Our starting design is an antibody Fv set against the protein DsrB from Rouxiella badensis.

The target reads: MGQIMKVNDLVTVKTDGGVRREGTVLEVETFYEGVMYLVALEDYPAGIWFFNESQSKDGTFVEPRDA

The Fv reads: VH: EVQLQQSGAELVKPGASVKLSCKASGYTNKNYAFYWVKQRPGQGPEWIGEIVPIVGKTKFNEKFKSKATLTVDKSSSTAYIQLSSLTSEDSAVYYCSSGDIGSPLAHLLIYWGQGTTLTVSS VL: DVVMTQTPKFLLVSAGDRVTITCKASQSINNLLAWYQQKPGQSPKLLIYYASTRHTGVPDRFTGSGYGTDFTFTISAVQAEDLAVYFCQQLYTLPLTFGGGTKLEIK

Predicted complex (target, then binder):
């Protein structure tokens, strides 16, 4: 289990095609398999769920944005 | 093939409560939500709220927050809506719907149940 | 809440006619708009999402366009089977509000 982000944290998310987009964490849910984040995007404020699996081969979907 | 099967029609008295069900079958993953929609004759649908089974989180249209309670039985893939303090204004067809919670199809009402007719009559 | 104003409320047309239905959002929703078809006695069916993308299996006579606040749904040559009520829905922010619907009847 890597770093766990919190509600209101600024993040980047891995979208289709591999381009990372900026977002804000709206909700966080922790499982033994990993952490799910609901992330609001600038053009999608209702939010999309992303899943950071503990043993993912595809890399981390949600990462902290360096401030 | 994803299918949603809703419980049967209900005839209830004002002031009562009712619990409607919606069972999903055919999903191969856990990344979906249930949605509930109210439709009265001659009116546009109203989005009541959503529940995401894997996380157990609900979101509500504020209009329905005191009227509706959304729950899910994750083991049976069955969503429920309980409507309380019923009045004639609650008479409608109630649909469950379902779709992905992730990109690119988030929030789309892709699969629809057949609807449950609720009649509140004295 | 984002208010979706859908016009017209009713259309009576002949088979082969071109039908145009409009939805206007009370604020920008980018392209986050879906169109549904509801035939008599049936549940709604998704036709178009993201303003212009047809859902799988939807005939190409159904098209959508728009960005921001003004959206258009078109049936290029209406068939008898298209008799239905059509709804738009915004997907931008909760609650995910619908338009009031357009009832399409065929002469």
């Amino acid at each position: 289990m890597g770093q766990i982000m919190k509600v209101n944290d600024l993040v980047t998310v891995k979208t289709d095609g591999g381009v990372r987009r900026e977002g804000t964490v709206l909700e966080v849910e922790t499982f033994y398999e990993g952490v799910m984040y609901l992330v609001a995007l600038e053009d999608y404020p209702a939010g999309i769920w992303f899943f950071n699996e503990s043993q993912s081969k595809d890399g981390t979907f949600v990462e902290p944005r360096d401030a | 093939e994803v299918q949603l099967q809703q419980s049967g029609a209900e005839l209830v008295k004002p002031g009562a409560s009712v619990k409607l069900s919606c069972k999903a079958s055919g999903y191969t993953n856990k990344n979906y939500a249930f949605y509930w929609v109210k439709q009265r004759p001659g009116q546009g649908p109203e989005w009541i709220g959503e529940i995401v089974p894997i996380v157990g989180k609900t979101k509500f249209n504020e209009k329905f927050k005191s009227k509706a309670t959304l729950t899910v039985d994750k083991s049976s893939s069955t969503a429920y809506i309980q409507l309380s303090s019923l009045t004639s204004e609650d008479s409608a067809v109630y649909y469950c719907s379902s779709g992905d919670i992730g990109s690119p199809l988030a929030h789309l009402l892709i699969y629809w149940g057949q609807g449950t007719t609720l009649t509140v009559s004295s | 809440d984002v208010v979706m104003t859908q016009t017209p409320k009713f259309l009576l047309v002949s088979a082969g006619d071109r039908v145009t239905i409009t939805c206007k959002a009370s604020q920008s929703i980018n392209n986050l708009l879906a169109w549904y078809q509801q035939k008599p006695g049936q549940s709604p069916k998704l036709l178009i999402y993201y303003a212009s993308t047809r859902h799988t299996g939807v005939p190409d006579r159904f098209t959508g366009s728009g960005y921001g606040t003004d959206f258009t749904f078109t049936i290029s040559a209406v068939q008898a089977e298209d008799l239905a009520v059509y709804f738009c829905q915004q997907l931008y922010t909760l609650p995910l509000t619908f338009g009031g619907g357009t009832k399409l009847e065929i002469k």

Numbering runs sequentially along each chain; antibody residues are labelled VH or VL, and unlabelled residues are the target's. Every structure and binding effect here comes from calculation, with nothing measured.

In CDR-H2, VH Ile54 and VH Val55 cover Phe31 and Met36, while VH Lys57 and VH Lys59 form salt bridges with Glu29 and Glu27. In CDR-H3, VH Ile101 rests on Trp49 and shares a backbone hydrogen bond with it. VH Ala106, VH His107, VL Leu32 and VL Tyr92 gather around the target's loop from Tyr44 to Gly47.

Round one makes two mutations, VH Val55Ile and VL Leu32Tyr, and predicted binding is about the same. VH Ile55 keeps Glu29 and Trp49 but gives up the valine's contacts with Phe31 and Met36. VL Tyr32 lies against Tyr44, as the leucine does, and adds a hydrogen bond to Asp43. Gain and loss may cancel, and the starting design remains the running best.

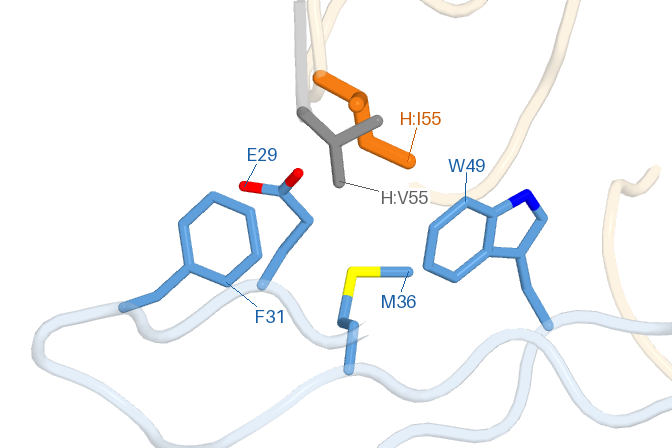
VH Val55Ile, old side chain in gray and new in orange, with the target's Glu29, Phe31, Met36 and Trp49 in blue. These views use one predicted model apiece and draw its polar contacts as dashes; the description keeps to bonds found in a majority of the models.

Round two, VH Pro104Ala with VH Ala106Asp, gives what is predicted to be a poorer binder than the running best. VH Pro104 has no lasting contact, while VH Ala106 hydrogen-bonds to Tyr44 through its backbone. The variant cannot be placed reliably on the target. Losing proline's rigidity or adding a charge could each unsettle CDR-H3, and neither is kept.

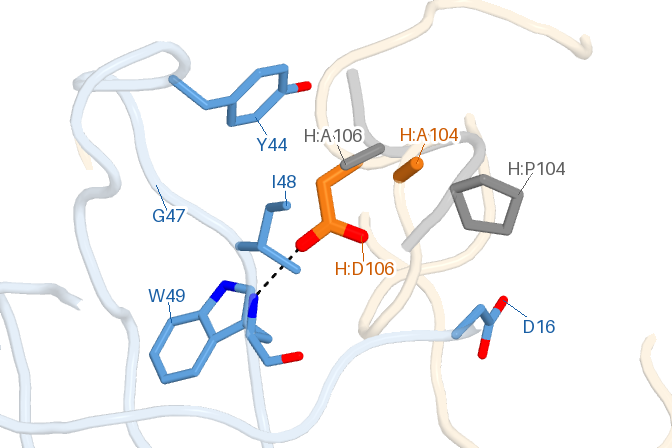
VH Ala106Asp and VH Pro104Ala, with Asp16, Tyr44, Ile48 and Trp49.

If we apply VH Ile101Leu and VL Tyr50Asp in round three, binding is expected to go down. VH Ile101 holds Trp49, whereas VL Tyr50, in CDR-L2, only grazes Tyr44. No dependable binding mode emerges, so the cause stays open: leucine branches differently from isoleucine, and aspartate replaces a ring with a charge. We discard both.

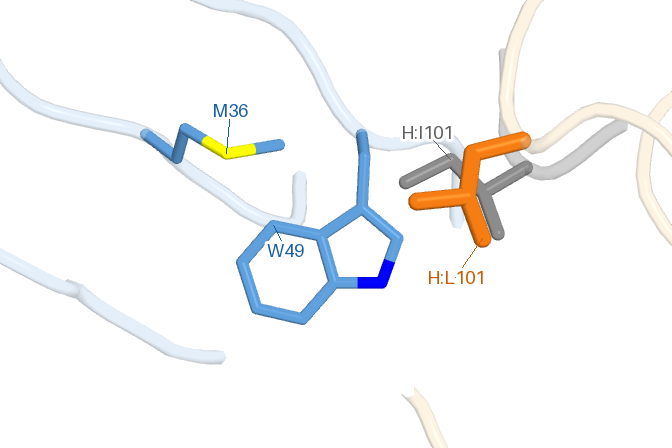
VH Ile101Leu overlaid on the earlier pose, with Met36 and Trp49.

After round four's VH Val52Ile and VL Tyr50Met, computed binding is essentially unchanged. The extra carbon at VH 52 turns a glancing touch on Trp49 into real packing, while VL Met50 makes no lasting contact. The ring of VL Tyr50 seems dispensable here, but the running best stands.

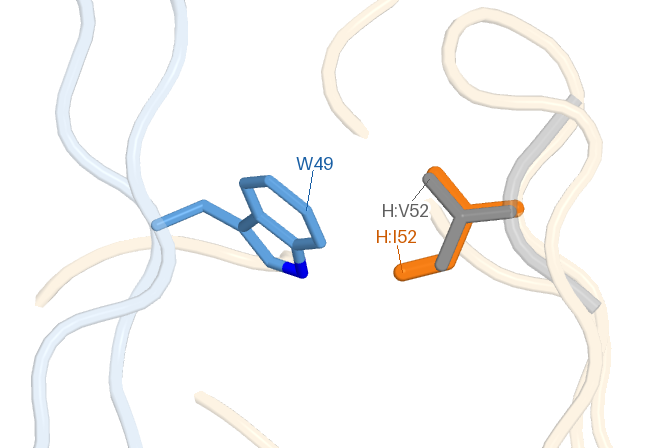
VH Val52Ile beside Trp49.

VH Ile101Phe with VH Ala106Met, in round five, is modelled as a poorer binder than the running best. Both mutations add bulk where the backbone hydrogen-bonds to the target, at Trp49 and Tyr44 respectively. Crowding is plausible, though the variant's placement is too uncertain to show it. Both are dropped.

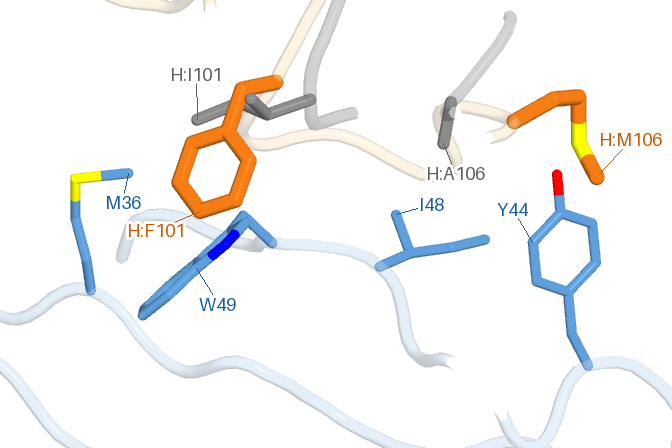
VH Ile101Phe and VH Ala106Met overlaid on the earlier pose, with Met36, Tyr44, Ile48 and Trp49.

Apply VL Tyr92Arg and VL Thr93Pro in round six, and predicted binding goes down. In CDR-L3, VL Tyr92 sits against Pro45 and pairs backbones with Ala46, which VL Thr93 just brushes. The variant finds no convincing position. Aromatic rings pack well on proline, so losing one may hurt, as may constraining the backbone next door. We keep neither.

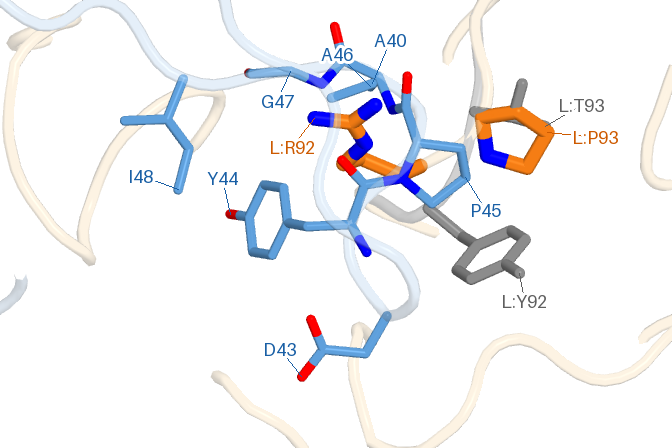
VL Tyr92Arg and VL Thr93Pro overlaid on the earlier pose, with the target's loop from Asp43 to Gly47.

Round seven brings VH Gly102Asn and VL Leu91Arg, and modelled binding is stronger. Before and after, VH 102 only skims Ile48 and Trp49, and VL 91 only skims Tyr44 and Ala46. Nearby, VH Ala106 gains packing on Tyr44 and VH Ser103 leaves Ile48. These contacts do not explain the gain, but the pair gives us a new running best.

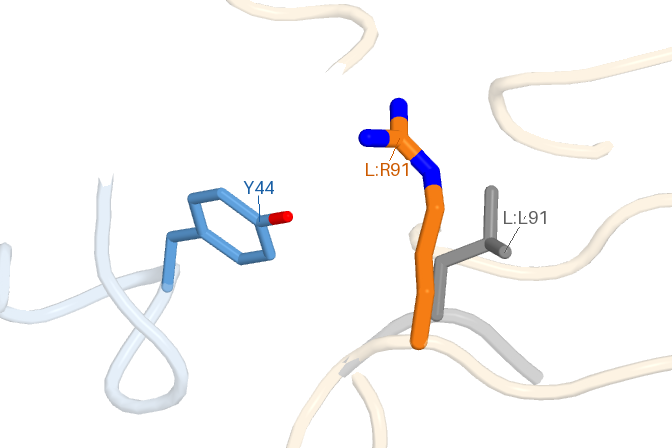
VL Leu91Arg beside Tyr44.

Round eight, VH Ile101Leu with VL Thr93Tyr, is predicted to be a poorer binder than the running best. One mutation reshapes the side chain on Trp49; the other puts a large ring where threonine hardly reaches Pro45 and Ala46. There is no trustworthy arrangement to inspect, and we set both aside.

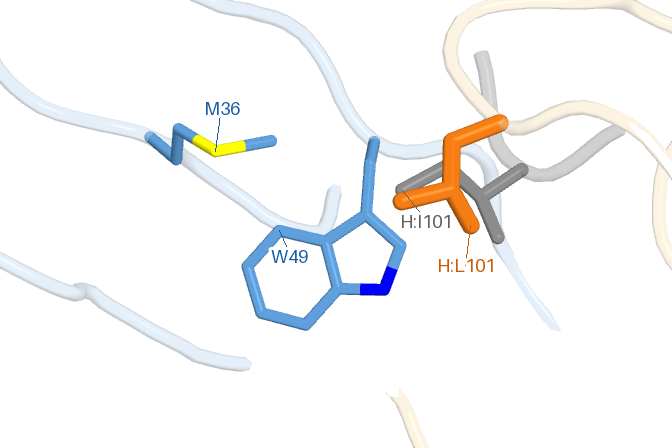
VH Ile101Leu superimposed on the earlier pose, near Met36 and Trp49.

With VH Ile101Leu and VL Arg91Asp in round nine, binding is expected to fall. The second mutation reverses a charge at the fringe of Tyr44 and Ala46. Again the variant cannot be placed with confidence, and it is dropped. Leucine at VH 101 has now fared worse with three different partners, suggesting that isoleucine's shape matters beside Trp49, although the swap is never made alone.

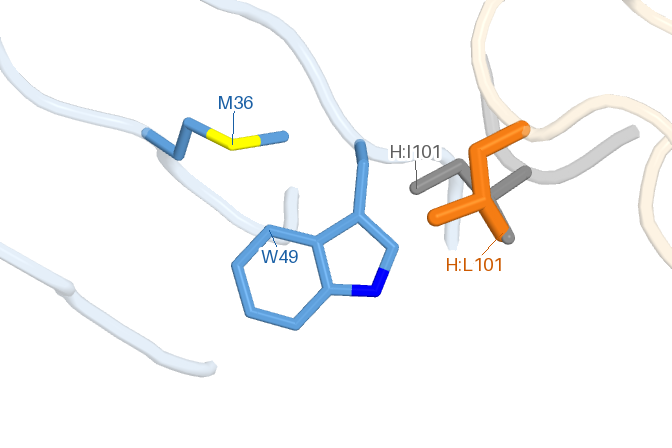
Met36 and Trp49 with VH Ile101Leu, laid onto the earlier pose.

Binding after VH Pro104Leu and VL Leu32Tyr, in round ten, is predicted to be stronger. VH Leu104 settles against Ile48, which the proline scarcely reaches, and VL Tyr32 preserves the packing on Tyr44. Around Tyr44, VH His107 gains packing and VL Arg91 a backbone hydrogen bond, while VH Ala106 loses its packing. Fuller hydrophobic contact may help, though we cannot divide the credit. Both mutations join the running best.

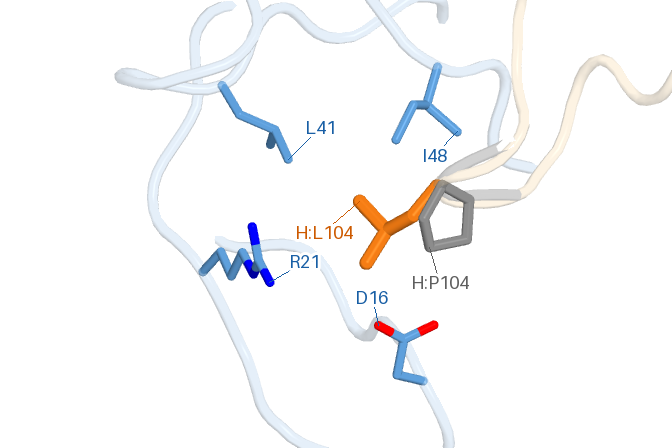
VH Pro104Leu with Asp16, Arg21, Leu41 and Ile48.

Round eleven, VH Ala106Pro with VL Tyr92Ile, is expected to be a far poorer binder than the running best. The original residues make backbone hydrogen bonds to Tyr44 and Ala46 respectively, and the tyrosine also covers Pro45. Proline restricts the backbone and lacks an amide hydrogen, and isoleucine has no ring. Both holds on this loop may suffer, but no reliable complex emerges to confirm it. Neither mutation stays.

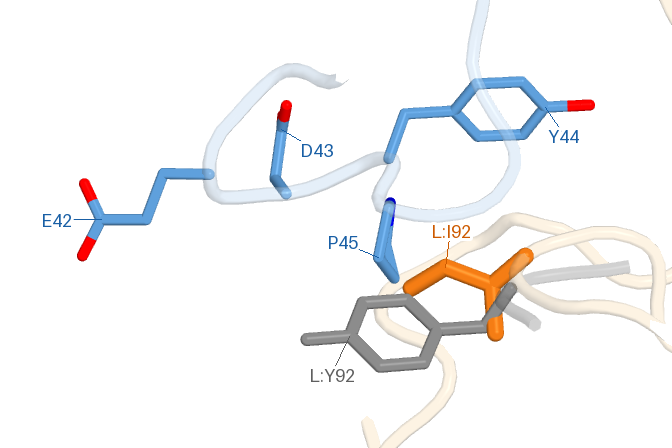
VL Tyr92Ile with Glu42, Asp43, Tyr44 and Pro45.

If round twelve's VH Ile54Leu and VH His107Arg are applied, computed binding goes up. VH Leu54 keeps Phe31 and trades Met36 for Phe51. VH Arg107 retains the histidine's hydrogen bond to Tyr44 and gives up its packing on Tyr44 and Ala46, but bonds to the backbone of Gly47, a natural job for a long side chain rich in donors.

The wider interface shifts too. Framework residue VH Lys74 forms a salt bridge with Glu33, VH Ile101 meets Met36, and the backbone bond with Trp49 passes from VH Ile101 to VH Asn102. VH Val55 loses Trp49 and VH Leu104 loses Ile48. The gain may belong to this whole rearrangement, and both mutations are carried forward.

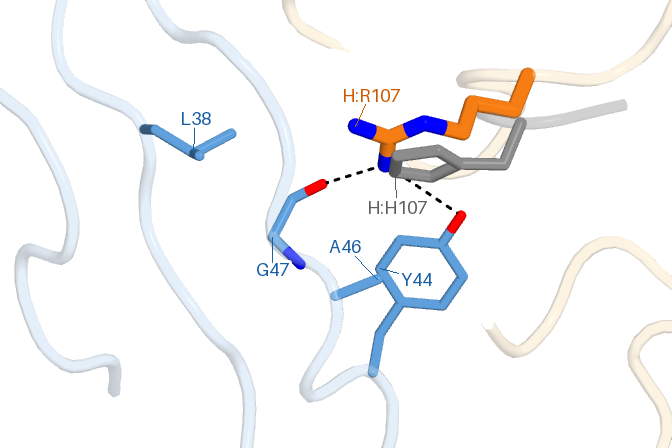
VH His107Arg with Leu38, Tyr44, Ala46 and Gly47.

Round thirteen pairs VH Val55Ile with VH Ser103Thr, and predicted binding is stronger. VH Ile55 holds Glu29, Phe31 and Met36 and reaches Trp49 as well. VH Thr103 keeps the serine's hydroxyl and a hydrogen bond to Asp16. Packing on Met36 is gained by VH Val52 and lost by VH Ile101. This becomes the running best. The same isoleucine was part of a neutral pair in round one, so any benefit may depend on its surroundings.

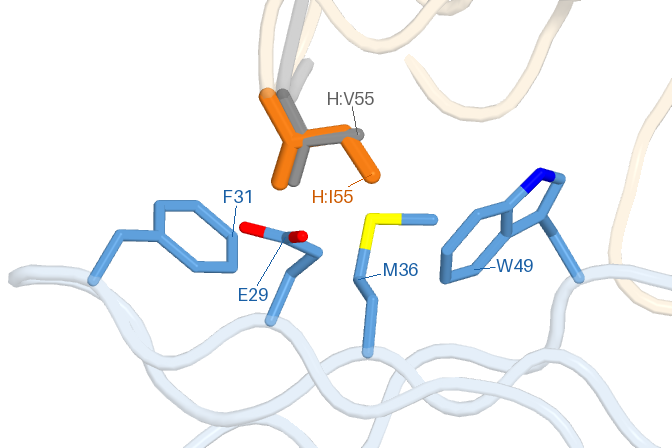
VH Val55Ile among Glu29, Phe31, Met36 and Trp49.

VH Asp100Ser with VH Leu104Met, in round fourteen, is predicted to be on par with the running best. VH 100 has no persistent target contact either way. VH Leu104 by now rests on Thr15 and Arg21, and the flexible methionine adds Leu41 and Ile48. Touching more residues brings no evident advantage, so we keep neither.

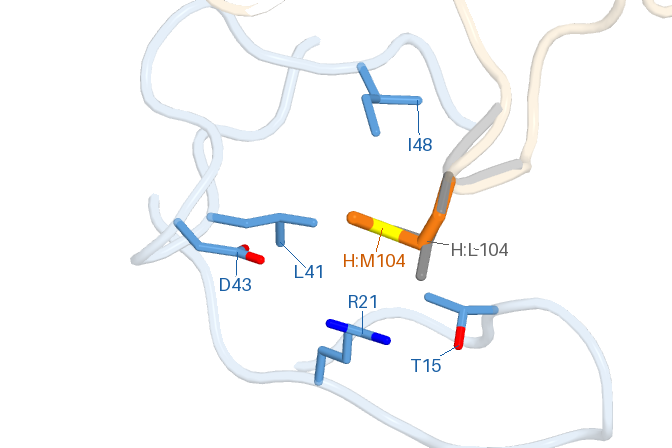
VH Leu104Met with Thr15, Arg21, Leu41 and Ile48.

Put in VH Asn102Asp and VL Asn30Asp for round fifteen, and binding is expected to drop. VH Asp102 retains the backbone bond with Trp49, but loses the hydrogen bond to the Phe51 backbone and packs on Phe50 instead of Phe61. VH Thr103 loses its bond to Asp16, while VL 30 still only grazes Asp43. Aspartate lacks asparagine's side-chain donor, and two new negative charges may suit this acidic surface poorly. Both are rejected.

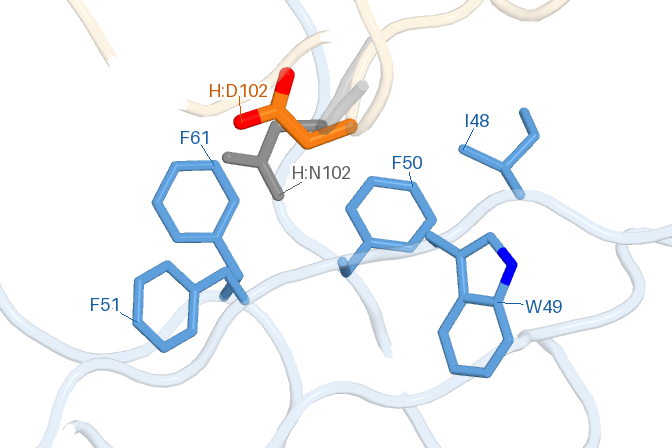
VH Asn102Asp with Trp49, Phe50, Phe51 and Phe61.

After VH Leu104Met and VL Asn30Gly in round sixteen, modelled binding is about the same. The methionine keeps Thr15, exchanges Arg21 for Leu41 and Ile48, and makes a backbone hydrogen bond to Asp16. Glycine gives up only a faint touch on Asp43. Both positions appear to tolerate these swaps, and the running best is unchanged.

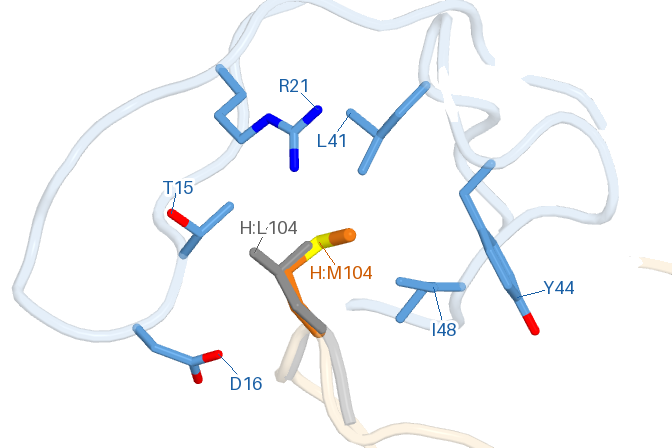
VH Leu104Met with Thr15, Asp16, Arg21, Leu41 and Ile48.

Round seventeen, VH Arg107Ser with VL Tyr92Ile, is computed to be a far poorer binder than the running best. The short serine still hydrogen-bonds to Tyr44 but misses the Gly47 backbone. VL Ile92 keeps Pro45 but loses the tyrosine's packing on Tyr44. VL Tyr32 picks up Asp43, and VH Leu104 leaves Arg21. Loosening the target's loop from both chains probably explains the fall, and both mutations are dropped.

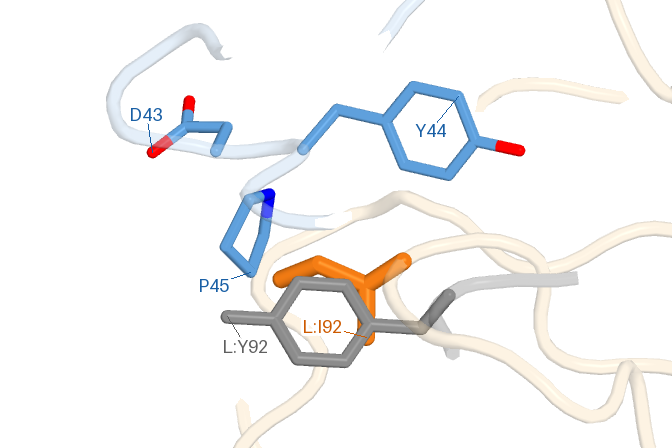
VL Tyr92Ile with Asp43, Tyr44 and Pro45.

The best design overall is the one from round thirteen, with a confidently modelled interface and predicted binding far better than at the start. It carries Ile54Leu, Val55Ile, Gly102Asn, Ser103Thr, Pro104Leu and His107Arg in VH, and Leu32Tyr and Leu91Arg in VL.

Its sequence is: VH: EVQLQQSGAELVKPGASVKLSCKASGYTNKNYAFYWVKQRPGQGPEWIGEIVPLIGKTKFNEKFKSKATLTVDKSSSTAYIQLSSLTSEDSAVYYCSSGDINTLLARLLIYWGQGTTLTVSS VL: DVVMTQTPKFLLVSAGDRVTITCKASQSINNYLAWYQQKPGQSPKLLIYYASTRHTGVPDRFTGSGYGTDFTFTISAVQAEDLAVYFCQQRYTLPLTFGGGTKLEIK

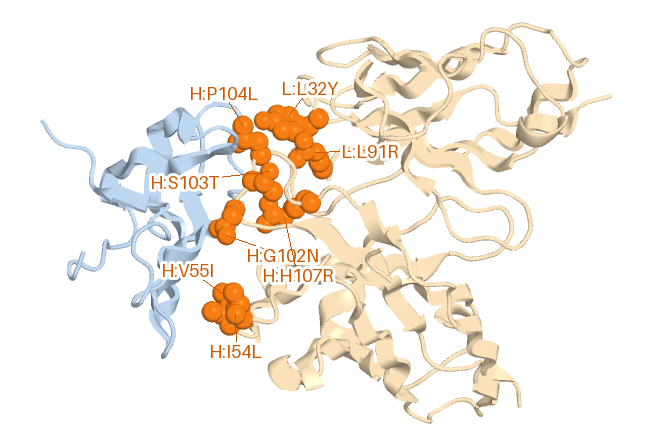
The whole final complex, target in pale blue and binder in pale orange, with side chains that differ from the start as orange spheres.

So what does this target want? Mutations always come in pairs here, so single-position preferences are inferences. Over the hydrophobic strand surface of Phe31, Met36, Trp49 and Phe51, the predictions favor branched aliphatic residues at VH 52, 54 and 55, with lysines at VH 57, 59 and 74 meeting Glu27, Glu29 and Glu33.

In CDR-H3, they favor isoleucine at VH 101 against Trp49, asparagine at VH 102 bonding to the backbones of Trp49 and Phe51, and threonine at VH 103 facing Asp16. VH 104 takes leucine or methionine, and VH 106 a small alanine. Around the Tyr44 loop, they favor arginines at VH 107 and VL 91 and tyrosines at VL 32 and VL 92.

They argue against replacing VH Ile101, VH Ala106 or VL Tyr92, shortening VH Arg107, or bringing new aspartates to this already acidic face.